Interviewer: The target is an SCP domain-containing protein from Mycobacterium: MYSGVNQLRQGCGPITDDPRLTEAAQRHADDMLRSGVSGHIGSDGSSPQARIAQAGYRSRSTGEIVFWGTGSAANPREALDMWMQSPPHRAIILNCAFNAGGFATARDGNKMTVVGDFAAS

The starting minibinder is: MDRFSPRVEVSRDPKFPAEPYQAAVVLRRRRPGEVTDPKQGSGDRFRTRAEARRFGLRVGARRLRRALQ

Co-folded model of the target and the binder:
Amino acid sequence: MYSGVNQLRQGCGPITDDPRLTEAAQRHADDMLRSGVSGHIGSDGSSPQARIAQAGYRSRSTGEIVFWGTGSAANPREALDMWMQSPPHRAIILNCAFNAGGFATARDGNKMTVVGDFAAS
Amino acid sequence: MDRFSPRVEVSRDPKFPAEPYQAAVVLRRRRPGEVTDPKQGSGDRFRTRAEARRFGLRVGARRLRRALQ
């Protein structure tokens, strides 16, 4: 996931892996898997920015990408293809102002969820 | 092997009244008697059912073209 995203971001500054963004991403990936929410708002009403702040990362500019899949569709490479077909997600991936990121995956026996959180530090 | 048409399931969530629709792309026909087909989604929301369906069909069509290469 990380290498595919960085490949698409040619011409931008590098994304630095930040454990606080990864923590926020993992929280939402787990929530999507457990609760069945399928967007950016958590089952507790939390926004991506709120989750990032609660993980201790302070930023005025954040972005989030999400994916879910079942069975043979539970494939991280399919996530990248789908995101690039989504104007809001593509804009987040290609935003050169973001220089920090964190990616997380959650999985049970059939379903997989993926979350990527991005910030400008 | 590459003759599957993409299928799209559109759902509506009244908790998001401005953009209540989401699309799930259904990847392949399951065998008769199987419980579920493989599905995937990106969490995008749309104002109308038609917009959600159009997005899902575009994603599914791109997947089909890649499978033909």

Designer: Every structure and effect here is predicted, and none comes from measurement.

Interviewer: Binder V59 rests against target M82 and Q85. Imagine a design differing only by V59→I. How does its affinity compare?

Designer: It is predicted to be higher, making this the current lead. Isoleucine keeps both partners and probably fills the space better, while binder Q40 and R63 gain hydrogen bonds to target E78.

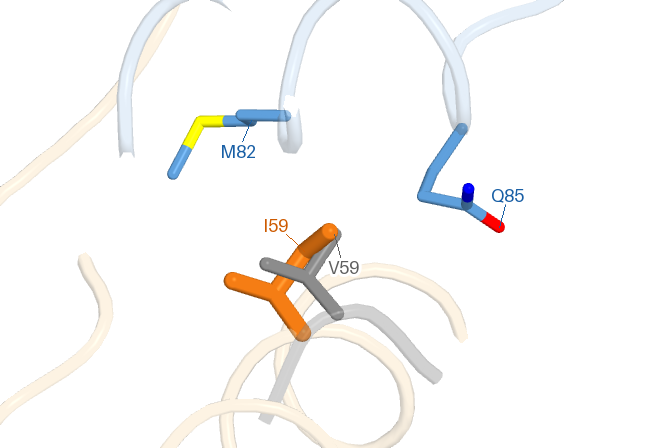
V59→I beside target M82 and Q85, with the old side chain gray, the new one orange and target residues blue. Dashes in these pictures mark polar contacts in a single prediction; a bond that most other predictions lack is treated as absent in the text.

Interviewer: Binder P38 touches target A73, and binder G41 pairs backbones with target W68. Is binding preserved with P38→E and G41→V?

Designer: No, predicted binding is reduced. E38 hydrogen-bonds to target S72. V41 keeps the pairing and leans on W68, which loses contact with binder A24. Crowding is plausible, but either substitution could be responsible.

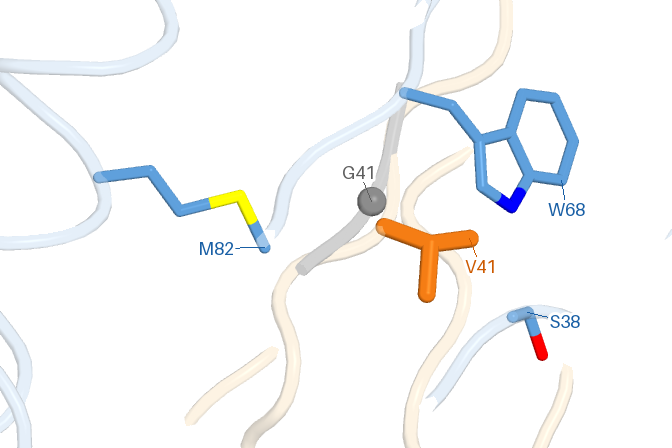
G41→V with target S38, W68 and M82.

Interviewer: Binder R45 has no stable target partner, while R62 salt-bridges target D81 and touches Q85. Is R45→E with R62→N better, worse or equivalent?

Designer: A far worse binder, as modelled. E45 stays unengaged and N62 hydrogen-bonds to Q85. Losing the positive charge beside D81 may contribute.

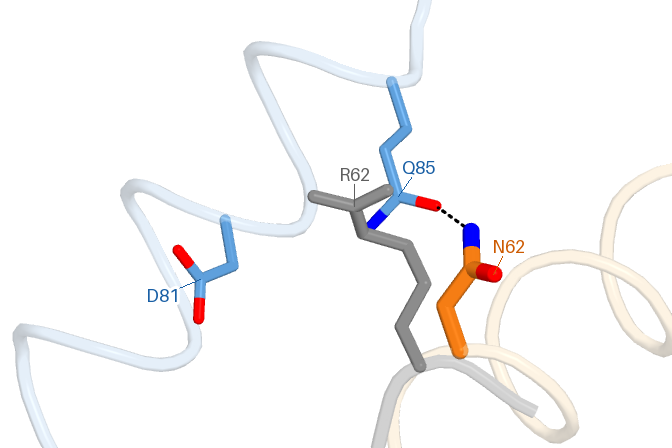
R62→N with target D81 and Q85.

Interviewer: Binder A24 touches target W68, and binder F46 makes no lasting target contact. Do A24→V and F46→Y weaken or strengthen binding?

Designer: They strengthen predicted binding, and both join the current lead. V24 still meets W68 and Y46 finds no target partner, so the contacts don't reveal which helps.

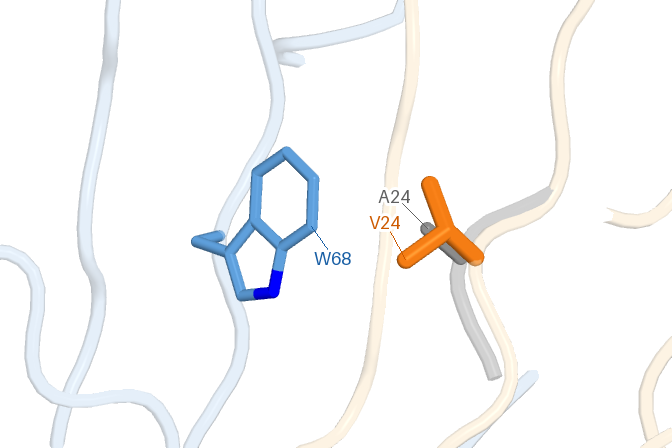
A24→V with target W68.

Interviewer: Binder R66 sits near target R77, another positive charge. Is R66→D neutral for binding?

Designer: Yes, about neutral in the prediction, so the current lead stays. D66 lies near target E78, perhaps exchanging one repulsion for another.

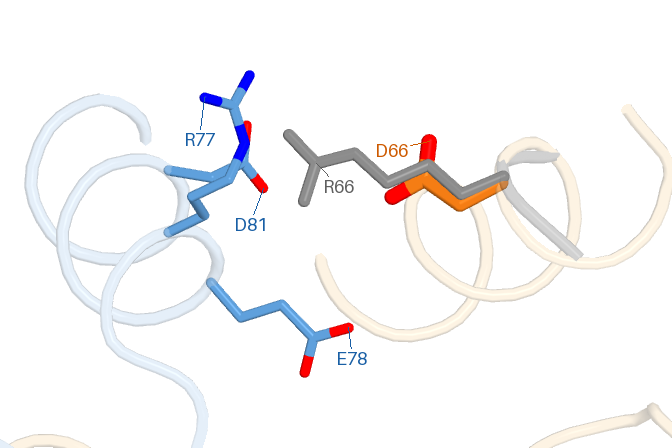
R66→D with target R77, E78 and D81.

Interviewer: Binder R29 salt-bridges target E78, and its backbone hydrogen-bonds to target S72. How would affinity compare with only R29→L changed?

Designer: Computed affinity is lower. Leucine merely grazes S72 and cannot pair with E78's charge, which likely explains the drop.

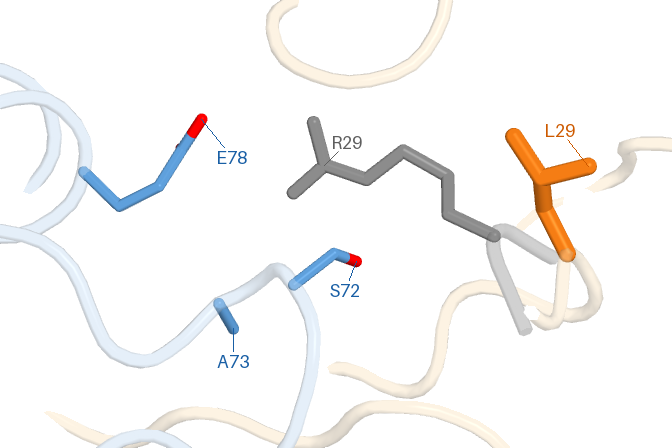
R29→L with target S72, A73 and E78.

Interviewer: G43, in a binder loop, brushes target S38, G39 and V66. Does binding survive G43→D?

Designer: Predicted binding falls sharply. Aspartate hydrogen-bonds to target H40 and H89, but binder F16, Q22 and L27 lose contacts. A side chain here may push the binder out of position.

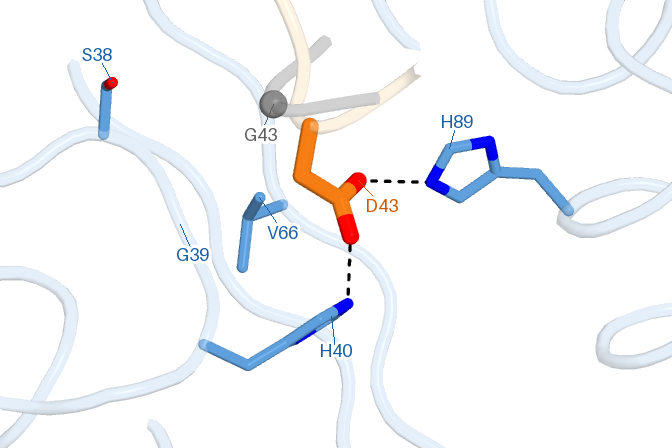
G43→D with target S38, G39, H40, V66 and H89.

Interviewer: Next along that loop, D44 hydrogen-bonds to target S86 and H89. How do you rate D44→L?

Designer: As a far worse predicted binder. Leucine lies against target P88 and H89, but nonpolar contact apparently cannot replace those hydrogen bonds.

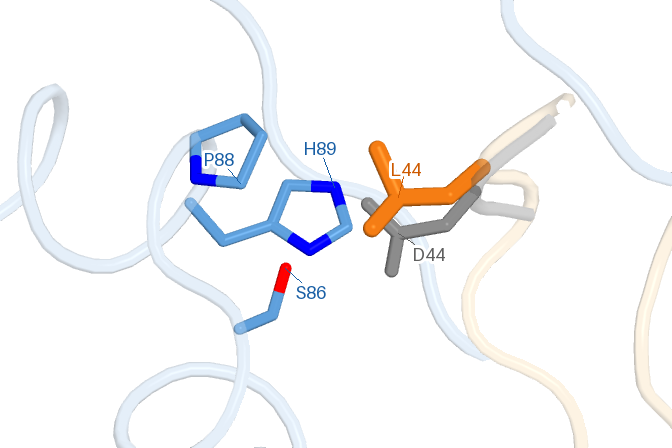
D44→L with target S86, P88 and H89.

Interviewer: Binder V24 touches target W68, and binder R66 neighbours target R77. Do V24→E and R66→L strengthen or weaken binding?

Designer: They weaken it in the model. E24 still touches W68, and L66 has no steady partner. These contacts don't explain the decline.

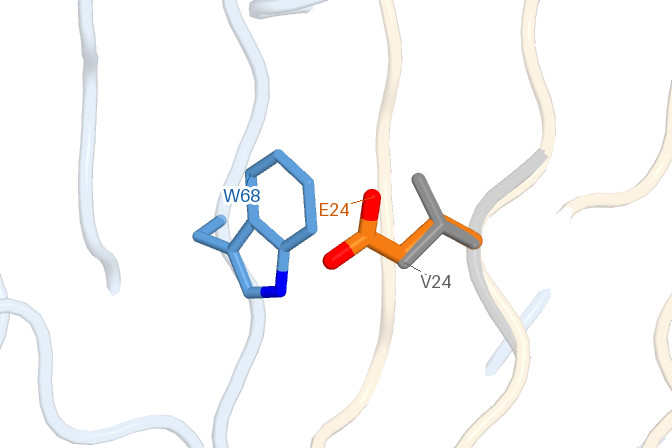
V24→E with target W68.

Interviewer: Binder Q40 nestles among target F67, A73 and M82, hydrogen-bonding to A73's backbone and E78. Binder D44 holds target S86 and H89. Is Q40→L with D44→A neutral?

Designer: No, it is predicted to be very detrimental. L40 touches F67, A73 and E78, while A44 hardly reaches H89. Both side chains lose their hydrogen bonds, a likely cost.

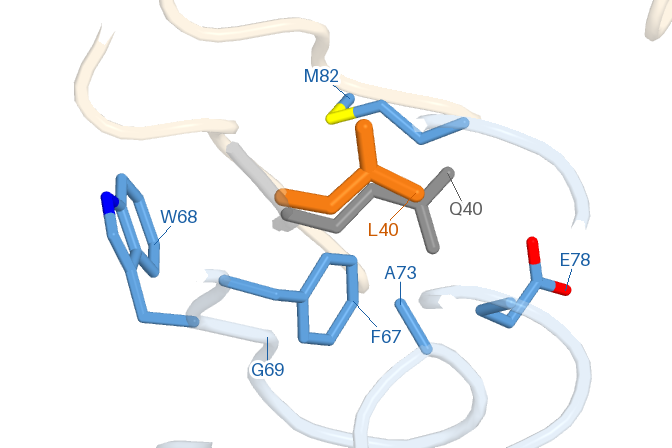
Q40→L with target F67, W68, G69, A73, E78 and M82.

Interviewer: Return to binder G43, skimming target S38, G39 and V66. Where would G43→N alone leave affinity?

Designer: Far lower, by prediction. Like aspartate, asparagine bonds to target H40 and H89 while binder F16, Q22 and L27 lose contacts. Since it is uncharged, this points to bulk or glycine's backbone freedom.

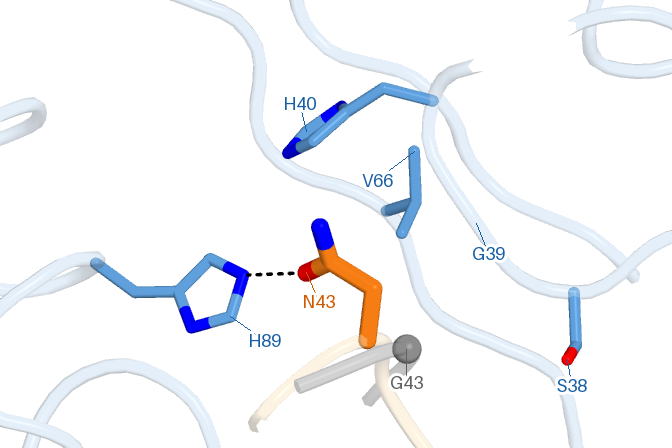
G43→N with target S38, G39, H40, V66 and H89.

Interviewer: Binder D44 bonds to target S86 and H89, and binder I59 meets target M82 and Q85. Is binding preserved with D44→P and I59→W?

Designer: No, expected binding is greatly reduced. The binder cannot be placed reliably, so its contacts are unknown. Proline may distort the loop, and tryptophan may be too large.

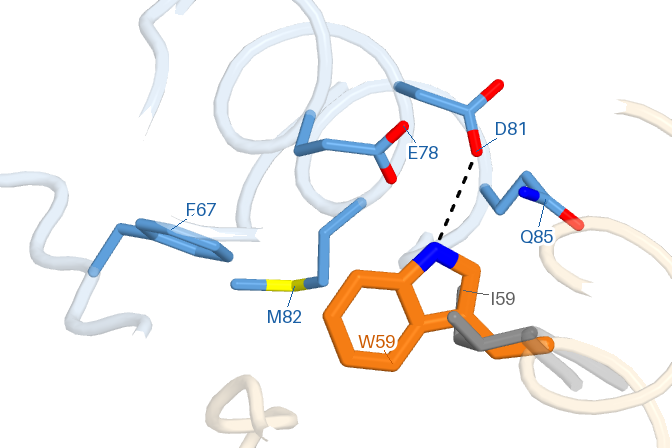
I59→W with target F67, E78, D81, M82 and Q85.

Interviewer: In the current lead, P38 lies along target G71, S72 and A73. Is P38→D better, worse or equivalent?

Designer: A better predicted binder, and it becomes the current lead. Aspartate touches target T70, G71 and S72, hydrogen-bonding to S72's side chain and backbone. Binder R58 and R63 gain contacts while L27 and R29 lose theirs, so the benefit may involve a broader adjustment.

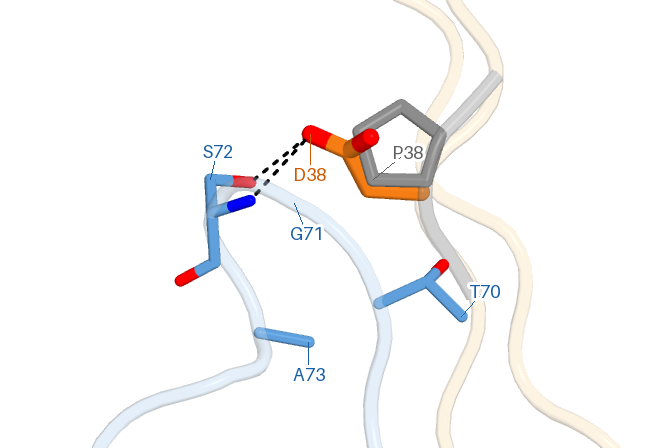
P38→D with target T70, G71, S72 and A73.

Interviewer: Binder Q40 contacts target F67, A73 and M82, and binder G41 pairs with target W68. Do Q40→M and G41→V weaken or strengthen binding?

Designer: They greatly weaken modelled binding. M40 keeps those partners and adds target E78. V41 again presses on W68 as binder position 24 loses it, suggesting crowding, though valine is never tested alone.

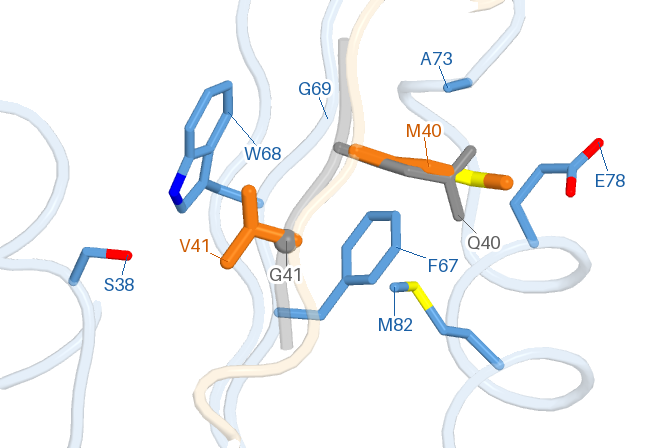
Q40→M and G41→V with target S38, F67, W68, G69, A73, E78 and M82.

Interviewer: Binder F55 covers target M82, Q85 and S86, and binder R66 now salt-bridges target E78 and D81. Is F55→E with R66→L neutral?

Designer: No, it harms predicted binding. E55 has no lasting contact and L66 only grazes D81. Lost aromatic packing and lost charge pairing could both matter.

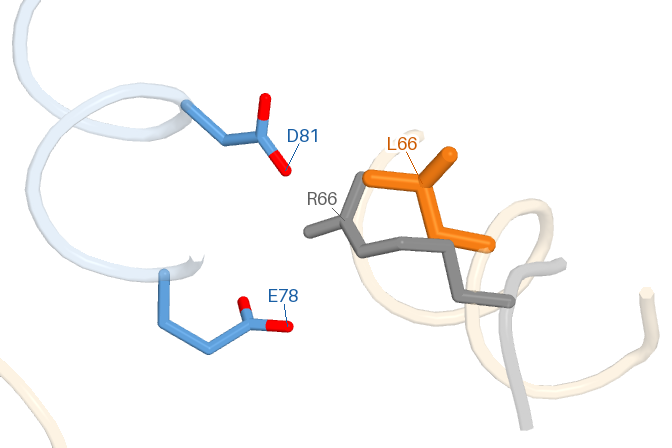
R66→L with target E78 and D81.

Interviewer: Binder D38 lies along target T70, G71 and S72, hydrogen-bonding to S72. Imagine only D38→T. How does affinity compare?

Designer: Predicted affinity is comparable, and the current lead keeps D38. Threonine touches the same residues without the hydrogen bonds, suggesting that fit matters more here.

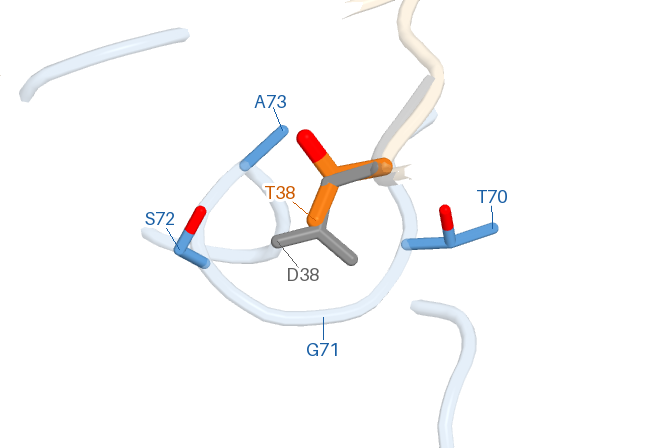
D38→T with target T70, G71, S72 and A73.

Interviewer: Binder D38 has those same partners, and R58 hydrogen-bonds to target Q85. Is binding preserved with D38→L and R58→Y?

Designer: No, computed binding is reduced. Y58 still bonds to Q85, but L38 touches only target G71. A poorer fit at 38 is plausible, though the effects aren't separated.

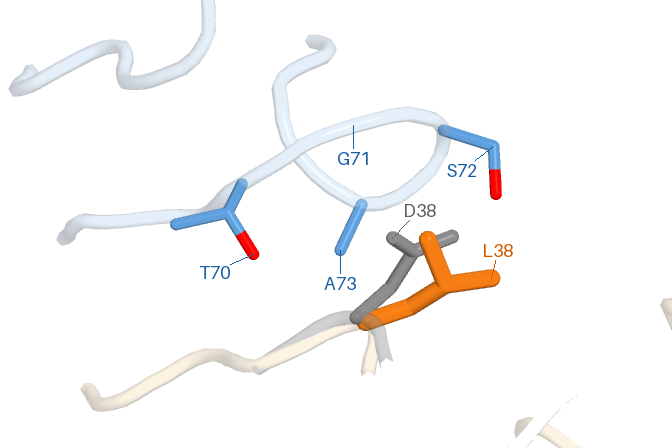
D38→L with target T70, G71, S72 and A73.

Interviewer: Binder V24 rests on target W68. How do you evaluate V24→D?

Designer: Roughly equivalent in predicted binding, so V24 stays. Aspartate also touches W68, suggesting this position needn't be hydrophobic.

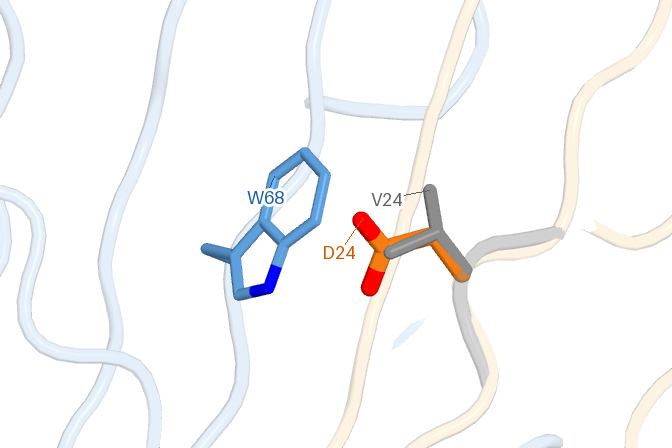
V24→D with target W68.

Interviewer: Binder Q40 meets target F67, A73 and M82, and binder D44 bonds to target S86 and H89. Do Q40→I and D44→S strengthen or weaken binding?

Designer: They are predicted to weaken it severely. I40 trades A73 for target G69, and S44 scarcely reaches S86 and H89. Serine may be too short, though isoleucine could share the blame.

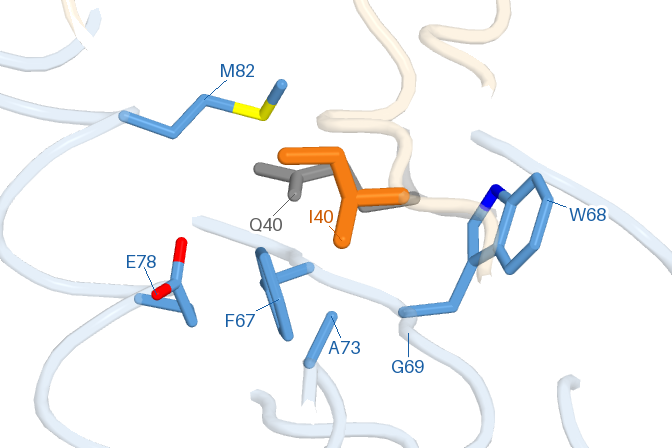
Q40→I with target F67, W68, G69, A73, E78 and M82.

Interviewer: Which design is best overall?

Designer: The one carrying A24→V, P38→D, F46→Y and V59→I, predicted to bind far better than the start: MDRFSPRVEVSRDPKFPAEPYQAVVVLRRRRPGEVTDDKQGSGDRYRTRAEARRFGLRIGARRLRRALQ

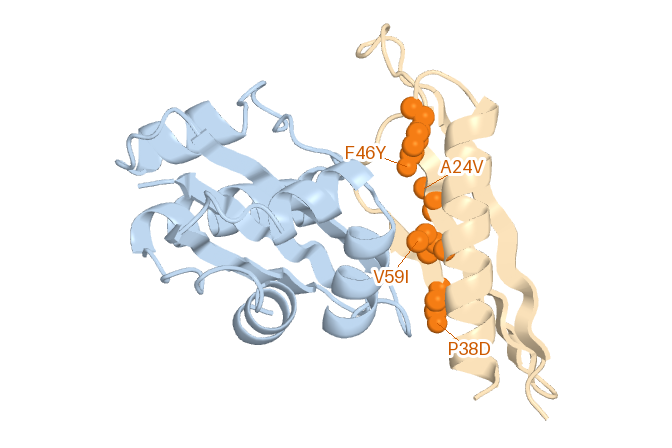
The final complex, with the target pale blue, the binder pale orange and side chains that differ from the start as orange spheres.

Interviewer: What does this target want from a binder?

Designer: The predictions favor a binder strand whose K39 and G41 pair backbones with target T70 and W68. On that strand, they favor aspartate or threonine at 38 against target T70 to S72, and glutamine at 40 among target F67, A73 and M82. Replacements at 40 and 41 fare poorly, though always alongside another substitution. The following binder loop does best with glycine at 43 and aspartate at 44, which bonds to target S86 and H89.

On the binder helix, they favor hydrophobic I59, and probably F55, over target M82 and Q85, with arginines facing the acidic E78 and D81. Binder position 24 tolerates aspartate, as does 66 in a design where it lacks salt bridges.

They argue against adding a side chain at binder 43, putting leucine at 29 or 44, and probably removing the charge at 62. New local contacts can still accompany weaker predicted binding when others are lost across the interface.